The starting design was a 63-residue minibinder with two helices, directed against a peptidoglycan-binding protein from Colwelliaceae.

Target sequence: MKHSIKQIYSSLDPSLPDTARKAIARILDEEGGHVNHAADRGKETKYGISSRWYPGVDIASLTLNEAAQIYYRDYWLKNKCHTLPPEIALTLFDCAVNQGGTFARKTLQKALGVTDDGLIGMKTISAAFAAPRLILLAKYTKLRCQRYTDIASRDNTQQVFLKGWVSRALDILVECQSIALGVDDA

Starting binder sequence: DLEDLSYEELYEIAKERVKKYQKMLSKVDPNSGEAAALEALIDLLEFLVDVLEEKVKKEKEAQ

A model of the two together, with the target as the first chain:
Amino acid sequence: MKHSIKQIYSSLDPSLPDTARKAIARILDEEGGHVNHAADRGKETKYGISSRWYPGVDIASLTLNEAAQIYYRDYWLKNKCHTLPPEIALTLFDCAVNQGGTFARKTLQKALGVTDDGLIGMKTISAAFAAPRLILLAKYTKLRCQRYTDIASRDNTQQVFLKGWVSRALDILVECQSIALGVDDA
Amino acid sequence: DLEDLSYEELYEIAKERVKKYQKMLSKVDPNSGEAAALEALIDLLEFLVDVLEEKVKKEKEAQ
Repeated sequence: MKHSIKQIYSSLDPSLPDTARKAIARILDEEGGHVNHAADRGKETKYGISSRWYPGVDIASLTLNEAAQIYYRDYWLKNKCHTLPPEIALTLFDCAVNQGGTFARKTLQKALGVTDDGLIGMKTISAAFAAPRLILLAKYTKLRCQRYTDIASRDNTQQVFLKGWVSRALDILVECQSIALGVDDA
Repeated sequence: DLEDLSYEELYEIAKERVKKYQKMLSKVDPNSGEAAALEALIDLLEFLVDVLEEKVKKEKEAQ
């Protein structure tokens, strides 16, 4: 685990489940600091939390642990990451944060070959625990990358982001593979 | 990292990775879990090779 992510992880509330705490620390490290666009009130962002989507939050005073609780509530729990194997939970969470929760949940179901209604119930959960992990992770990552290439194909202004998006998805795949194989931080 | 490389550099890397994993696949039991995992990774990489091939082609046409 990168040094900056370890520092963030250590400062987060220890009552967060370990897998969630690690995943959130990674997002907080990537999202970085405070950005305020003076001309657009909806553009104030800190830790990746935007005033546009969280109008009741004072972004300037938002603490790291408050941001972590937002990610835990609105991404980890809302997408049922707590019900899944750790390496599947990590890639689902990252996908939800970066590509949207509905896409993330349906993509898991597609990779599992179950009904892709976006509702993570017992059928999806059971399939996730039964699936060979490395196969599921590769399939999930391919679907993530296909989505990114589709977006860039449809909108040339997004082409500049494609390398970063795919690089991120591949970095998450490598980390999830390490979890599945029982190898922490190579 | 990968973001710093040209599409042509990424294309060559992806093709070499496909060749490497195909060689590994030929050395394992085709009915093993390892073979199935390698096949899934090769499938992902081949998708990326196809995307990169298109990007390289477009860059050359723009020159």

None of these binders was made or assayed, and every structure and outcome is a prediction. The binder's second helix lay across a helical face of the target. Ala36, Ala37, Ala40 and Leu41 covered target Leu134, Ile135 and Ala138, while Asp43, Leu44, Phe47, Leu48 and Val51 met the stretch from Thr141 to Thr149, with Leu48 also reaching Leu170. The binder's N-terminal loop and first helix rested near target Lys163. Each mutant was built on and compared with the reference, the best design up to that point.

Introducing D43E into the binder greatly decreased its predicted affinity. Asp43 had packed against target Lys142 and formed a salt bridge with it, whereas the mutant could not be placed reliably. Glutamate keeps the charge but adds a methylene, which suggests that the pairing depended on side-chain length.

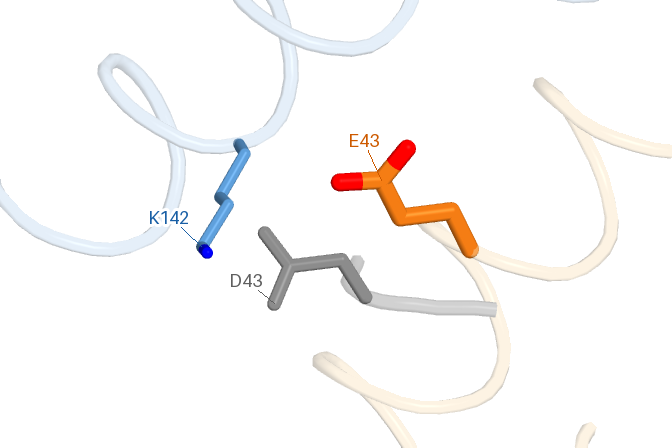
D43E beside target Lys142, with the old side chain in gray, the new one in orange and target residues in blue. Only one of the repeated predictions is pictured each time, with dashes for its possible hydrogen bonds; the text follows the consensus of the predictions, so the two can differ.

Were the binder to take on E3L+Y7E+F47Y+K55E, the predicted result would be a large loss of binding. Glu3 had touched target Gly164, Tyr7 had lain against Lys163, and Lys55 had hydrogen-bonded to Gln159. Phe47 had sat among target Lys142, Cys145, Gln146 and Thr149. No dependable binding mode remained, and the loss could not be assigned to any one substitution.

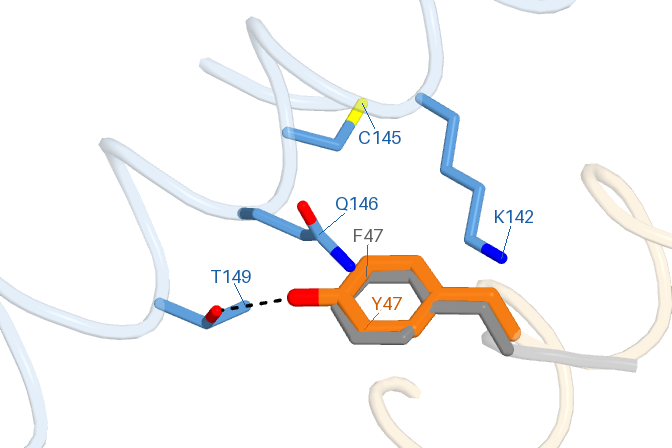
F47Y with target Lys142, Cys145, Gln146 and Thr149.

Carrying Y7I+L10V+L44F+L48Y, the modelled complex appeared far less stable than the reference, and its geometry was uncertain. Both residues packing on target Lys163 had become smaller. Aromatic rings had also replaced Leu44, against target Thr141 and Lys142, and Leu48, against Cys145 and Leu170. Lost packing or crowding could each have contributed.

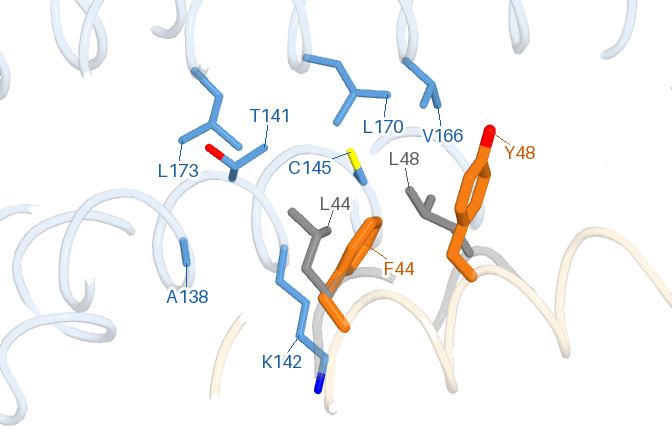
L44F and L48Y laid onto the reference pose, near target Thr141, Lys142, Cys145 and Leu170.

In the model, L44E appeared to leave the binder much worse at binding the target, without a well-defined position on it. Leu44 had covered target Thr141 and Lys142 in the middle of the interface. The nearby lysine evidently did not compensate for placing a carboxylate where it would probably be shielded from water.

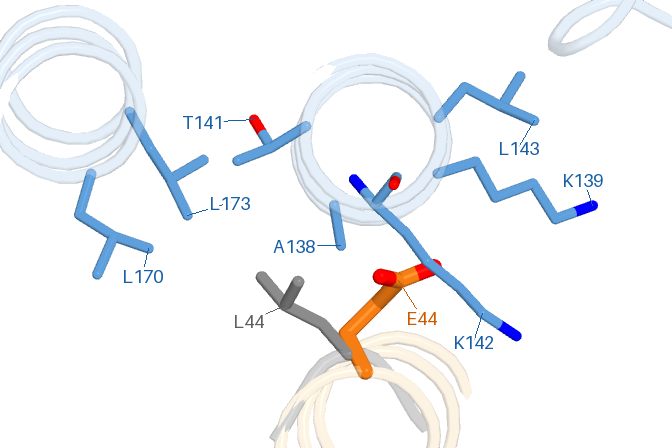
L44E laid onto the reference pose, near target Ala138, Thr141, Lys142 and Leu170.

Introducing L41Q+D43E+F47W+L48H sharply lowered predicted affinity and left the docking unresolved. Polar residues replaced the leucines on target Ala138 and on Cys145 and Leu170, and the ring at position 47 grew. Since D43E alone had been highly damaging, little could be learned about the other substitutions.

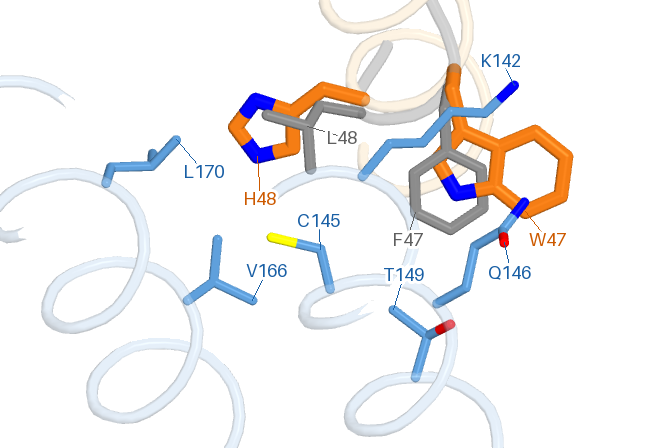
F47W and L48H laid onto the reference pose, near target Cys145, Gln146, Thr149 and Leu170.

With K20M, the expected result was a loss of binding. Neither lysine nor methionine at this position in the first helix made a persistent contact with the target, so the contacts did not explain the decline.

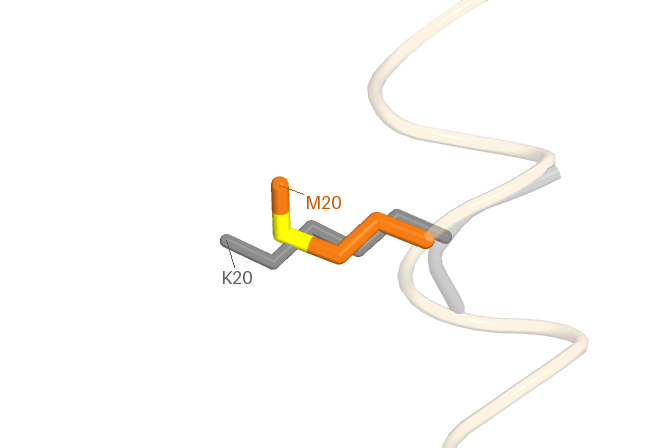
K20M, with no target residue close enough to be drawn.

Carrying F47S, the computed complex appeared much less stable than the reference and had no reliable arrangement. The Phe47 ring had spanned target Lys142, Cys145, Gln146 and Thr149. Serine is small and polar, and presumably left that surface uncovered.

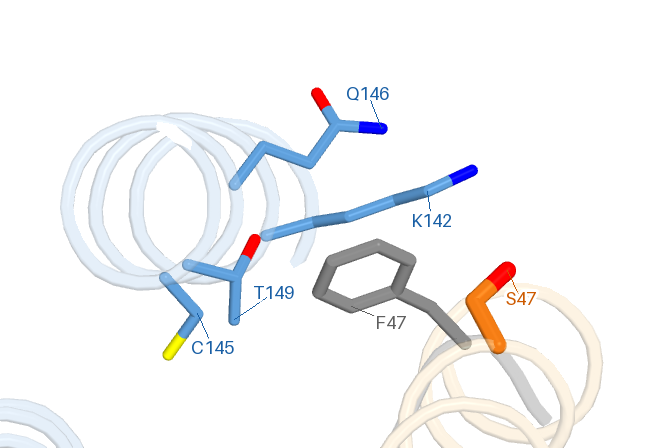
F47S laid onto the reference pose, with target Lys142, Cys145, Gln146 and Thr149.

In the model, L48F made the binder far worse at binding, and its placement became uncertain. Leu48 had fitted against target Cys145 and Leu170. Phenylalanine is also hydrophobic, so its larger, flat, rigid ring was the likely difficulty.

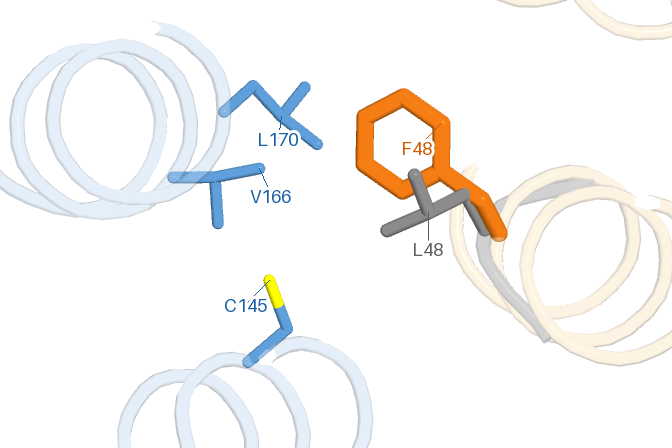
L48F laid onto the reference pose, with target Cys145, Val166 and Leu170.

Introducing L41M increased predicted affinity, and this mutant became the reference. Leu41 had packed on target Ala138; Met41 kept that contact and also reached Leu173. The longer, unbranched side chain probably extended the hydrophobic contact without crowding it.

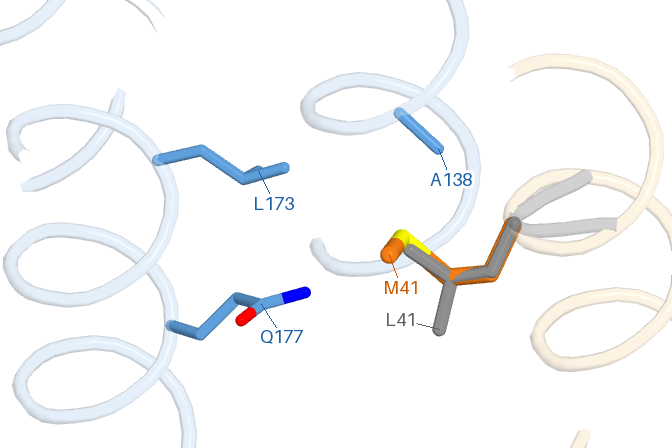
L41M with target Ala138, Leu173 and Gln177.

Adding E3K to the Met41 design gave a predicted improvement in binding, and it too was retained. Glu3 had rested on target Lys163 and Gly164, whereas Lys3 made a backbone hydrogen bond to Ser167. Binder Leu2 meanwhile shifted from target Ser167 to Leu170. The benefit may therefore have come from a repositioned loop that gave Leu2 a hydrophobic partner.

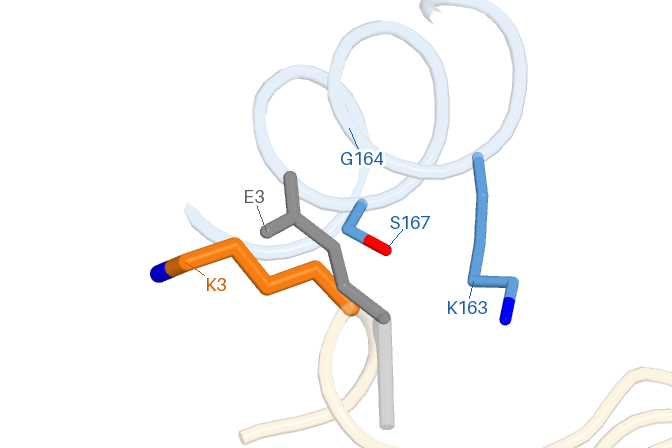
E3K with target Lys163, Gly164 and Ser167.

Carrying S6D+A40M+F47H+L48E, the predicted complex appeared far less stable than the reference, with no trustworthy binding mode. Ser6 had only grazed target Lys163, and Ala40 had packed on Ile135. A polar ring at position 47 and a charge at position 48, both beside target Cys145, were plausible causes, although neither was tested alone.

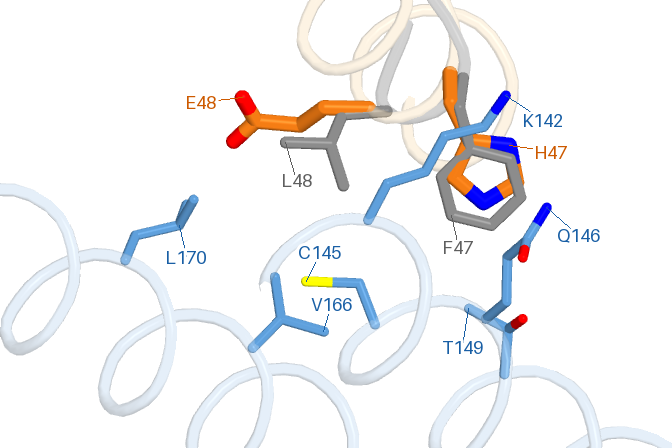
F47H and L48E laid onto the reference pose, near target Cys145, Gln146, Thr149 and Leu170.

In the model, Y7W left the binder better at binding the target, and it was carried forward. Both tyrosine and tryptophan packed on target Lys163. No new partner accounted for the gain, but the broader indole may have covered more of the lysine's aliphatic stem.

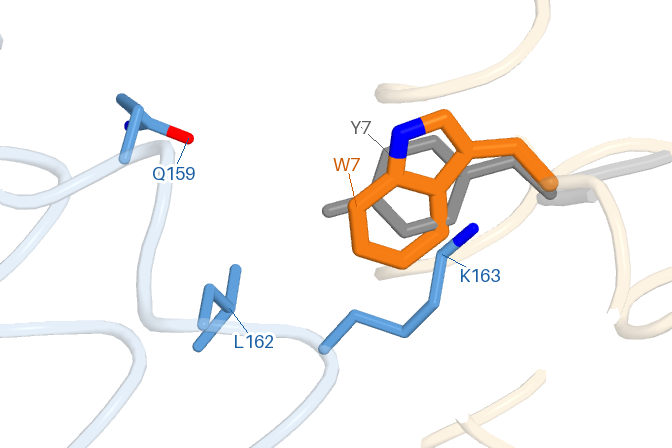
Y7W with target Gln159, Leu162 and Lys163.

Introducing A37T left predicted affinity essentially unchanged, and Ala37 was kept. Threonine packed on target Leu134 as alanine had, while binder Ala36 lost its contact with Ile135. This edge of the interface seemed to tolerate a little more bulk without rewarding it.

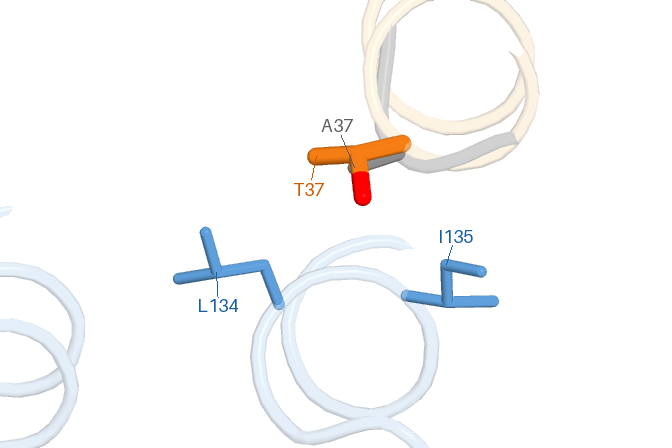
A37T with target Leu134 and Ile135.

With D1S, the expected result was no appreciable change in binding, so the reference stood. Neither aspartate nor serine at the binder's N-terminus engaged the target consistently.

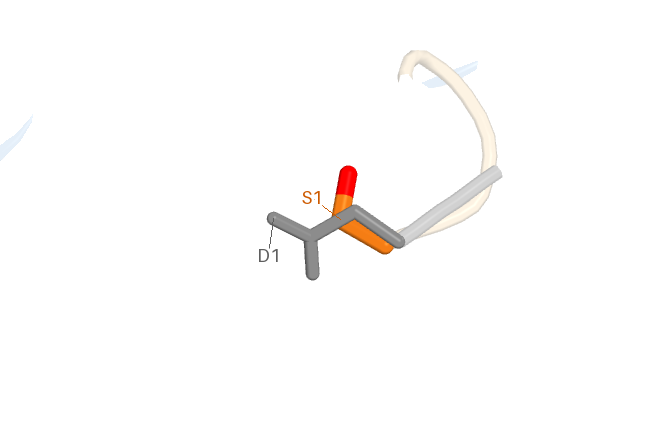
D1S, with no target residue within drawing range.

Carrying N31G, the modelled complex appeared about as stable as the reference, and the substitution was not kept. Position 31, in the loop between the binder's helices, had no lasting target contact with either residue.

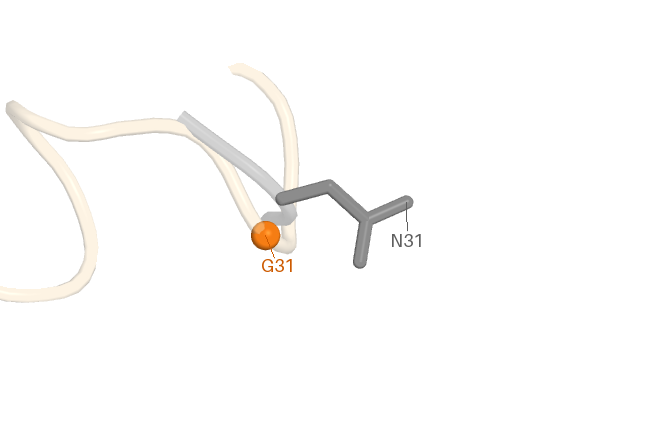
N31G, with no target residue near enough to appear.

In the model, D1S+A14V+L45H+K58E left the binder better at binding, and this mutant became the reference. None of these positions had held a steady contact before. Ser1 now hydrogen-bonded to target Asp171, Val14 brushed Leu170, His45 lightly touched Leu170 and Leu173, and Glu58 remained uninvolved. Binder Leu2 gained backbone hydrogen bonds to target Ser167 and Asp171 and packed on the latter. In exchange, Lys3 lost its bond to Ser167, Leu10 left Lys163, and Ala36 left Ile135. Serine should suit an acidic neighbor better than aspartate, but D1S alone had been neutral, so the gain could be credited only to the combination.

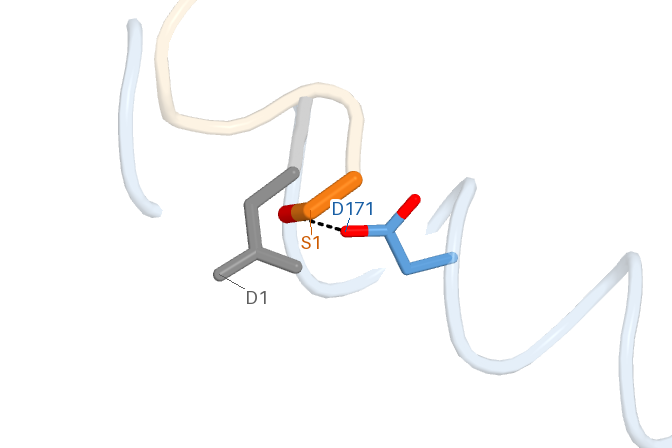
D1S beside target Asp171, with the previous binder laid onto the new pose.

Introducing K3F+M41S+H45Q+F47Y greatly reduced predicted affinity and left no convincing placement. In the reference, Lys3 had formed a salt bridge with target Glu30, despite lying near the like-charged Lys2. Met41 had packed on target Leu134, Ala138, Leu173 and Gln177, His45 had skimmed Leu170 and Leu173, and Phe47 had packed on Lys142, Cys145 and Gln146. Removing the charge, shortening the methionine or adding a hydroxyl to the ring could each have mattered.

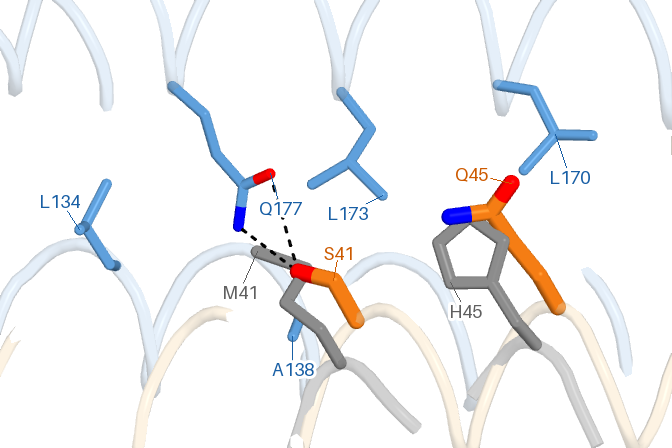
M41S and H45Q with target Leu134, Ala138, Leu170, Leu173 and Gln177.

The best design overall carried D1S+E3K+Y7W+A14V+L41M+L45H+K58E. It was predicted to bind far better than the starting design, and its interface was modelled with confidence.

Final binder sequence: SLKDLSWEELYEIVKERVKKYQKMLSKVDPNSGEAAALEAMIDLHEFLVDVLEEKVKEEKEAQ

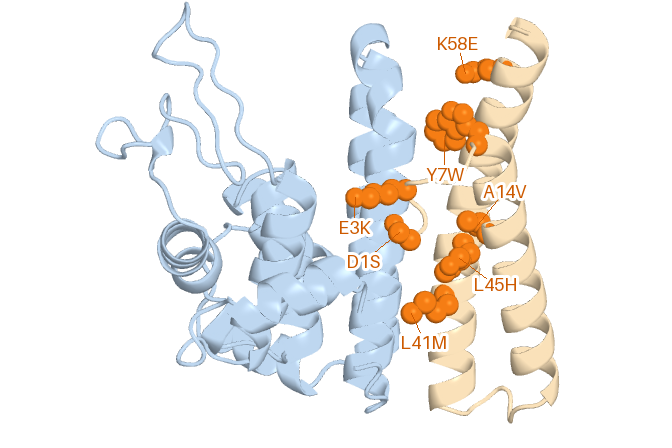
The final complex, with the target in pale blue, the binder in pale orange and side chains that differ from the start as orange spheres.

Taken together, the predictions favored a closely fitted core on the binder's second helix: Asp43 paired with target Lys142, Leu44 on Thr141 and Lys142, Phe47 over Lys142, Cys145 and Gln146, and Leu48 against Cys145 and Leu170. Around that core, they favored a long, flexible hydrophobic residue at position 41, reaching from target Ala138 to Leu173, and a large aromatic at position 7, on Leu162 and Lys163. The preferred N-terminal loop had lysine at position 3 and hydrogen-bonded to target Ser167 and Asp171. The binder's Tyr21 and Lys55 also made hydrogen bonds, to target Gln177 and Gln159 respectively, although their contributions were not isolated.

The predictions argued against a longer acid at position 43, an acid at 44, a small polar residue at 47, a phenyl ring at 48 and, for reasons that remained unclear, methionine at 20. Every mutant that altered position 43, 44, 47 or 48 was computed to bind far worse, and the predicted gains all came from the positions outside that core.